The target is a DUF6566 domain-containing protein from Candidatus Spechtbacteria: MSQQITYRGYKIETKVYQDKDTGKWVPRVAISALDEARNFEETPVTWEEEFDTQEEAENFALDGIEFYIDEKF

The starting binder is a nanobody: EVQLVESGGGLVRAGGSLRLSCAASLRPSYLRFLEVGWFRQDPGKEREFVAAISWSDGTTSYPDSVKGRFTISKDNARNAVYLQMNNLKPEDTAVYYCAVFFPLFSDLGDLEYWGQGTQVTVSS

In silico complex, binder last:
């Protein structure tokens, strides 16, 4: 089950998946701008870390992208 | 904005030891996303990798030139990273920089932050 949130004018959708080889969950999100006038293409973001549960991977990815938005944008 | 402050540099005789510190101004909840590293640079040369630690699992890495002599460590309570340098050689003389990286796979671009540097001088 994916989550969709908004944060500081961005739409963030979780795209975590279970790695077939390790059985672990890979954190991943798609980020886009809420306002189409910003001309911000939907962009995938993933990390090297893997987790034992889907919830852990989703929480990691949401926290990670919020940190990135706070620092970069 | 992440700010990094290095300390602990100085003058030491060959064979001696120094401990460098790097304090980061950032939220503790962000530490788990970070890799922290030490780099050094002689005047007129490229910056050289010295040590790195992954905050989340404590994994460390070193080049052969310092392996067995230098140790990177972290202190969660102080948001700080340390570089213990033992058996120092004149070749270790350089400005040492702390750097923080937020590794991710994306077209958005990476985040990296650098300290101001601290001088280490090893005399014969």
């Amino acid at each position: 089950m994916s989550q969709q949130i908004t944060y500081r004018g961005y739409k963030i959708e979780t795209k975590v998946y279970q790695d077939k080889d390790t059985g672990k969950w890979v954190p991943r999100v798609a980020i886009s701008a809420l306002d189409e006038a910003r001309n911000f293409e939907e962009t995938p973001v993933t990390w090297e870390e893997e987790f034992d549960t889907q919830e852990e991977a989703e929480n990691f990815a949401l926290d990670g992208i919020e940190f990135y938005i706070d620092e970069k944008f | 904005e992440v700010q990094l402050v290095e300390s602990g540099g100085g003058l030491v005789r060959a064979g001696g030891s120094l401990r460098l510190s790097c304090a980061a101004s950032l939220r503790p909840s962000y530490l788990r996303f970070l890799e922290v590293g030490w780099f050094r640079q002689d005047p007129g040369k490229e910056r050289e990798f010295v040590a790195a630690i992954s905050w989340s699992d404590g994994t460390t890495s070193y080049p052969d030139s310092v392996k067995g002599r230098f140790t990177i460590s972290k202190d969660n309570a102080r948001n700080a990273v340390y570089l213990q340098m033992n058996n120092l050689k004149p070749e270790d003389t350089a400005v040492y920089y702390c750097a923080v990286f937020f590794p991710l796979f994306s077209d958005l671009g990476d985040l990296e932050y650098w300290g101001q540097g601290t001088q280490v001088t090893v005399s014969s």

The site spans a helical face of the target, carrying F60, D63, G64, F67, Y68, E71 and K72, and a neighbouring strand and loop, T43 to E48. The binder's CDR1 sits against the helix, while CDR3 bridges helix and strand. Numbering is sequential along each chain, not by an antibody scheme. All structures and all shifts in binding here are computed, and none has been checked by experiment.

The first design swaps S54R in the binder's CDR2, where the serine has no lasting contact with the target. It ranks better and becomes the working design. R54 lies against the target's E48 and forms a salt bridge with it, and the binder's S56 now hydrogen bonds to the target's E49. Hydrogen bonds from binder Y30 and L108 are lost, but bringing a long, positive side chain to this acidic loop probably outweighs them.

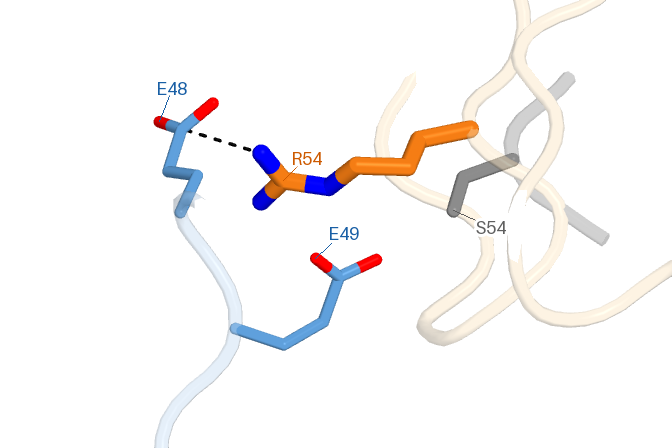
S54R beside the target's E48 and E49, with the old side chain gray, the new one orange and target residues blue. Here and below, any dashes link polar atoms that lie close in one sampled model; the text goes by what most predictions agree on, which may be fewer bonds.

D107S changes a CDR3 aspartate that only grazes the target's T43. The ranking is essentially unchanged, and the swap is not kept. Serine grazes T43 too, so the charge here seems to matter little.

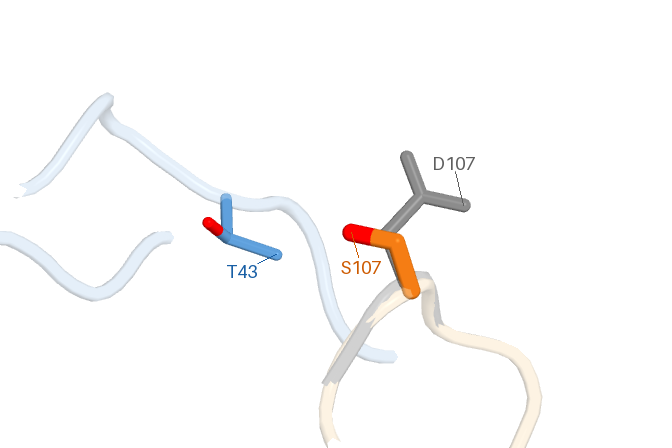
D107S with the target's T43.

The next design pairs R32H with P103T. The binder's R32 forms a salt bridge with the target's D63, while P103 brushes the target's W47. This one ranks worse. H32 makes only glancing contact with target E49 and F60, and T103 stays marginal. The lost salt bridge is the likeliest cost, though removing the proline could also loosen CDR3.

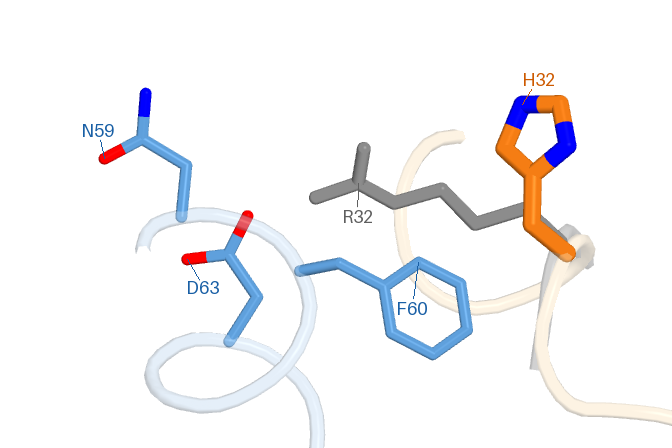
R32H with the target's N59, F60 and D63.

S106F replaces a CDR3 serine that hydrogen bonds to the backbone of the target's P44 and rests against V45. The design ranks worse, and it cannot be placed reliably on the target. Phenylalanine has no hydroxyl for that bond and may be too bulky so close to the strand.

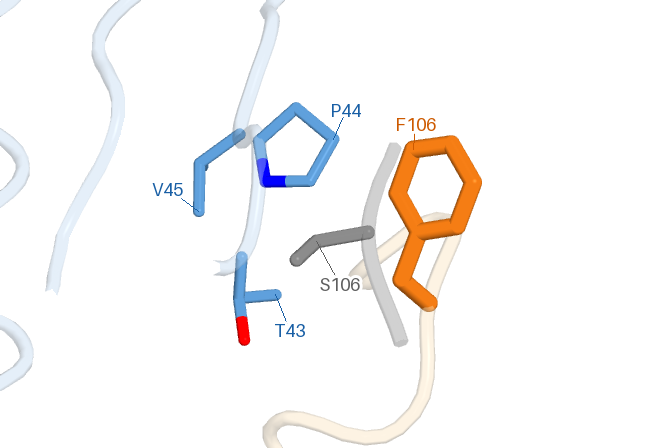
S106F with the target's T43, P44 and V45.

In CDR1, F33S alters a ring lying over the target's F60, D63 and G64. The result ranks far worse, with no dependable binding mode. A glycine leaves a shallow hollow on a helix, and the ring probably fills the one at G64 in a way serine cannot.

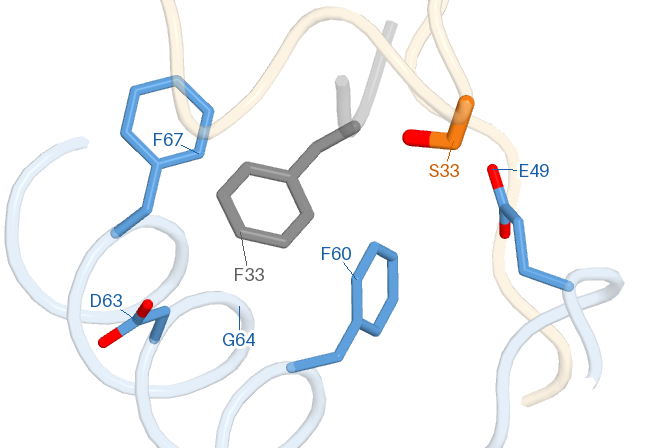
F33S with the target's E49, F60, D63, G64 and F67.

L104I and L111W come together in CDR3. The first leucine nestles among the target's V45, W47 and Y68, and the second touches Y68 and E71. The pair ranks about level with the working design and is set aside. I104 keeps the same partners, while W111 meets F67, E71 and K72, and the binder's Y113 loses its hydrogen bond to E71. Both sites seem to accept another hydrophobic residue, although opposing effects could be cancelling.

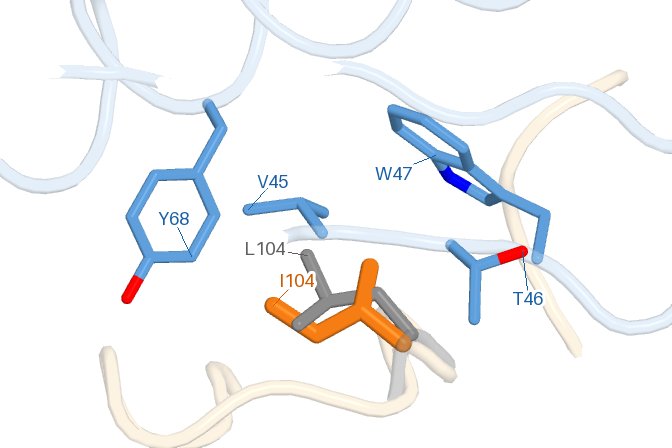
L104I with the target's V45, T46, W47 and Y68.

Y30H changes a CDR1 tyrosine that leans on the target's F67. It ranks better and is carried forward. Histidine keeps that contact, and the binder's L26 joins it there. Binder F102 trades the target's W47 and G64 for E71, and binder L108 reaches I31. The smaller ring may let the loops settle differently, but the contacts give no clear reason for the gain.

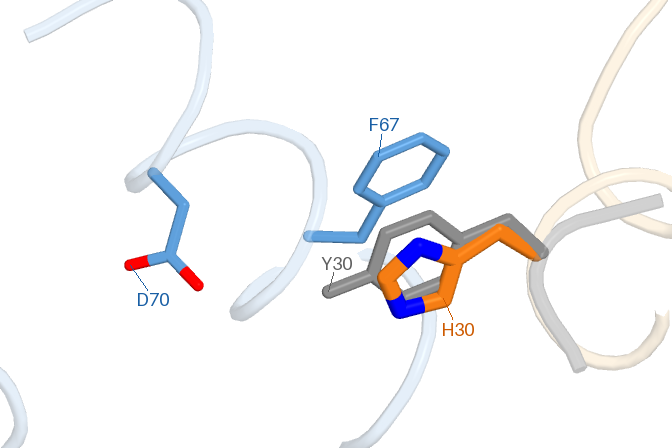
Y30H with the target's F67 and D70.

The following design combines D57T, at a CDR2 position that makes no persistent contact, with F105S. The binder's F105 lies along the target's T46, W47 and E48 and shares a backbone-to-backbone hydrogen bond with T46. The combination ranks better, and both swaps enter the working design. S105 keeps only the backbone bond, and T57 remains uninvolved. The ring is evidently dispensable in this setting, and shedding a negative charge near an acidic target may help, but neither swap can be credited alone.

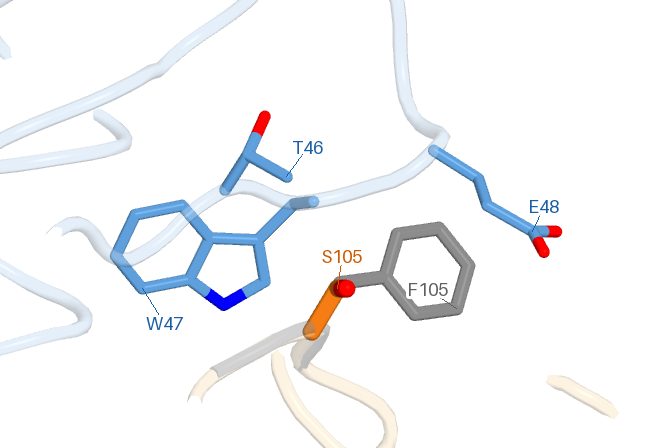
F105S with the target's T46, W47 and E48.

L34R and S105G alter the binder's leucine against target F67 and the serine whose backbone pairs with target T46. Together they rank far worse, and the model no longer settles on a trustworthy complex. Arginine may put a charge against an aromatic surface suited to leucine, and glycine may make CDR3 too flexible. Either could be responsible.

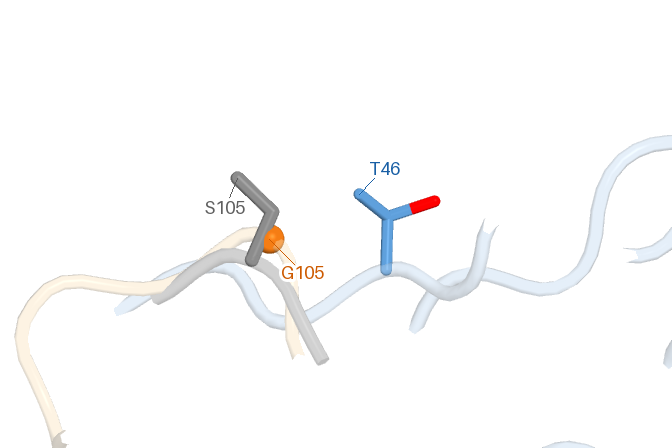
S105G with the target's T46.

D110E lengthens a CDR3 residue whose backbone hydrogen bonds to the target's K72. There is no real change in rank, so aspartate stays. Glutamate makes the same bond, as expected for a contact that does not use the side chain.

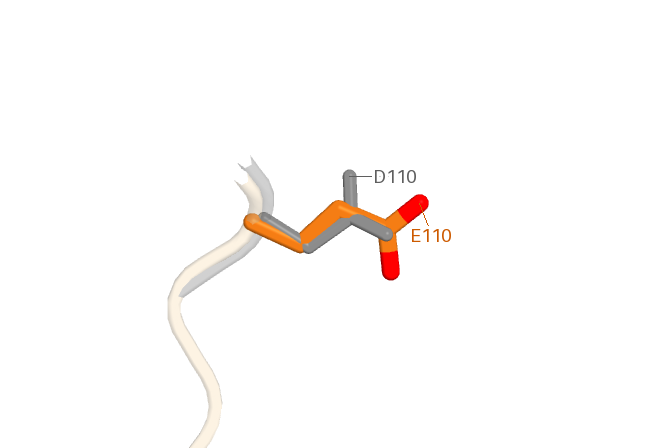
D110E, with no target residue near enough to be drawn.

F33N arrives with L108Y. At this stage the binder's F33 covers the target's F60, D63, G64 and F67, and L108 tucks among I31, F40, T43, V45 and Y68. This design ranks far worse, and its placement is too uncertain to read contacts from. Given the serine result, losing the ring at 33 could be explanation enough. Tyrosine may also crowd the pocket at 108, but it is not tested alone.

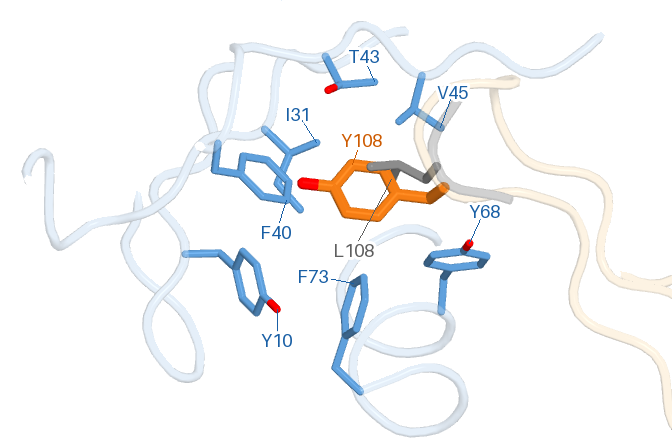
L108Y laid onto the earlier design's pose, with the target's Y10, I31, F40, T43, V45, Y68 and F73.

At the end of CDR3, Y113M replaces a tyrosine that both lies against the target's E71 and hydrogen bonds to it. The swap ranks far worse. Methionine hardly reaches E71, and a new backbone bond from the binder's V2 to that glutamate does not compensate. The tyrosine's ring and hydroxyl together probably secure this edge of the interface.

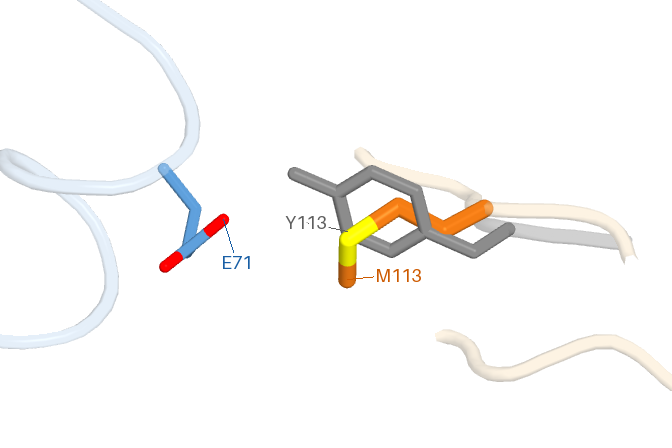
Y113M with the target's E71.

L34V and L104N change two binder leucines, one on the target's F67 and the other among V45, W47 and Y68. Again the design ranks far worse. V34 falls out of regular contact, N104 keeps V45 and W47 but not Y68, and the binder's F102 loses Y68 and E71. Valine is probably too short and asparagine too polar for this hydrophobic centre, though their shares cannot be separated.

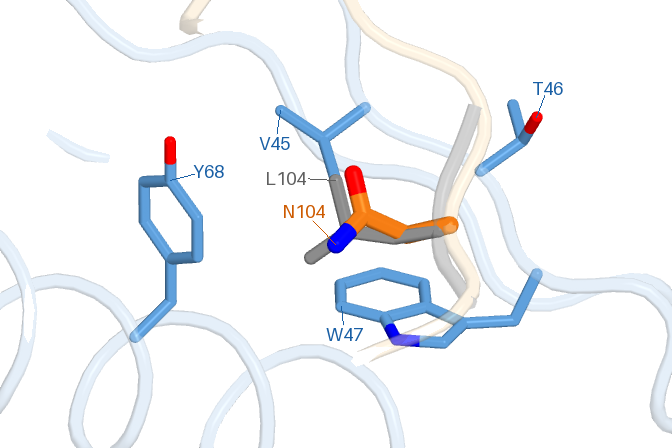
L104N with the target's V45, T46, W47 and Y68.

S56R is paired with F101W. The binder's S56 touches and hydrogen bonds to the target's E49, while F101 has no consistent target partner. The pair ranks better and joins the working design. R56 forms a salt bridge with E49, hydrogen bonds to the backbone of E50 and lies against F51 and F60. Binder R54 and P103 also gain hydrogen bonds to the backbone of target E48, although L26 and L108 give up some packing. The arginine's fit to the acidic loop is the likely cause, but W101, still without a steady partner, could help indirectly by shaping CDR3.

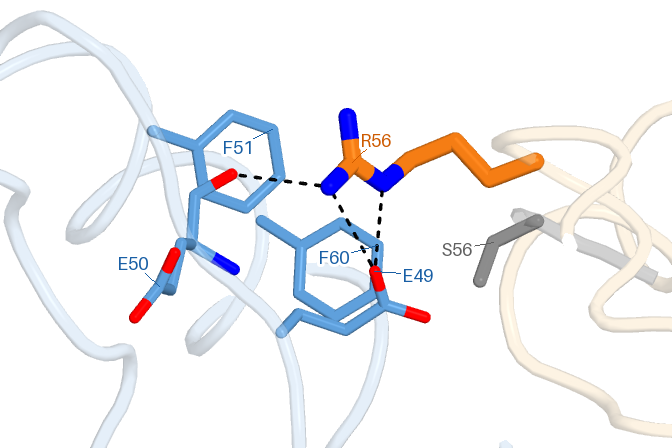
S56R with the target's E49, E50, F51 and F60.

G109W and L111S change a CDR3 glycine whose backbone bonds to the target's Y68 and a leucine resting on Y68, E71 and K72. The outcome is a design that ranks worse. W109 keeps the backbone bond and spreads across target Y10, I31, F40, Y68, K72 and F73, whereas S111 retains only Y68. The added surface may not repay the lost leucine, or the loop may need glycine's freedom to turn.

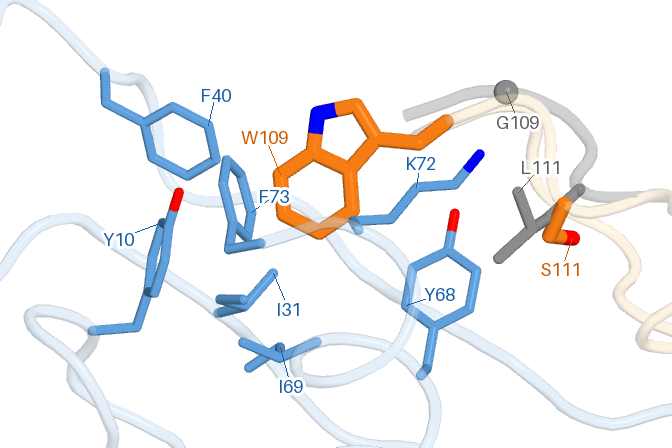
G109W and L111S with the target's Y10, I31, F40, Y68, I69, K72 and F73.

L111I changes only that leucine, with its contacts to the target's Y68, E71 and K72. The ranking holds about steady, and leucine is retained. Isoleucine touches the same residues, suggesting that hydrophobic bulk matters more here than exact shape.

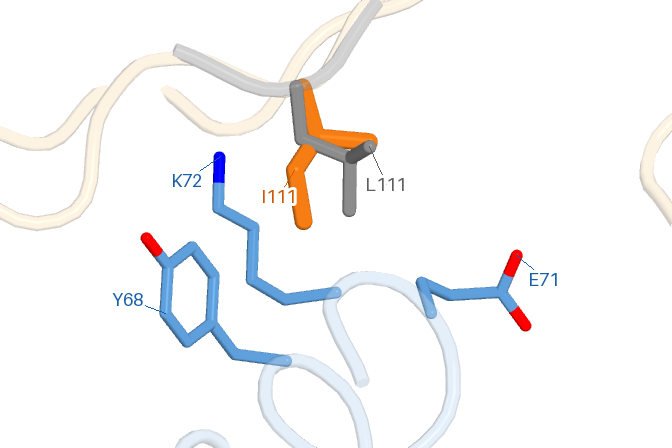
L111I with the target's Y68, E71 and K72.

The best design overall carries Y30H, S54R, S56R, D57T, F101W and F105S. It ranks far better than the start, and its interface is modelled with confidence.

Its sequence is: EVQLVESGGGLVRAGGSLRLSCAASLRPSHLRFLEVGWFRQDPGKEREFVAAIRWRTGTTSYPDSVKGRFTISKDNARNAVYLQMNNLKPEDTAVYYCAVWFPLSSDLGDLEYWGQGTQVTVSS

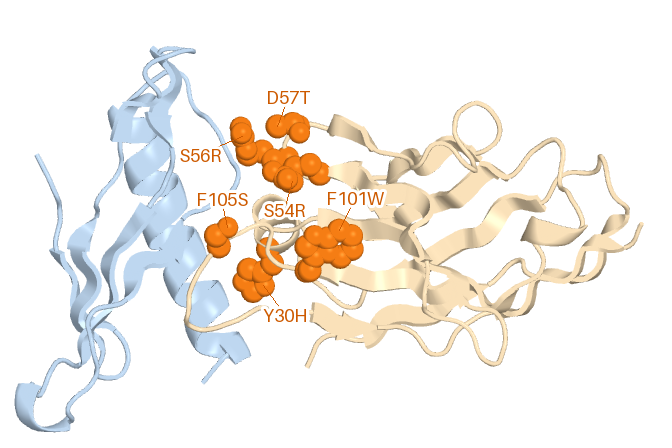
The whole final complex, with the target pale blue, the binder pale orange and side chains that differ from the start as orange spheres.

Against this target, the predictions favor a hydrophobic centre with well-matched polar edges. The patch around the target's W47, F60, G64, F67 and Y68 wants an aromatic ring at binder position 33 and leucine-sized hydrophobic side chains at 34, 104 and 111, though the evidence for those three comes largely from paired swaps. F102 and L108 add to the modelled packing, and histidine is preferred to tyrosine at 30. Around the rim, the predictions favor arginines at binder 54 and 56 for the target's E48 and E49, R32 for D63, and Y113 for E71. Along the target's strand, serine serves at binder 105, where the backbone makes the bond, and at 106, where a small hydrogen-bonding side chain fits. Positions 107 and 110 tolerate the modest changes tried. The things to avoid are small polar or charged residues in the hydrophobic centre, a bulky ring at 106, and giving up the side chains that pair with the target's acidic residues.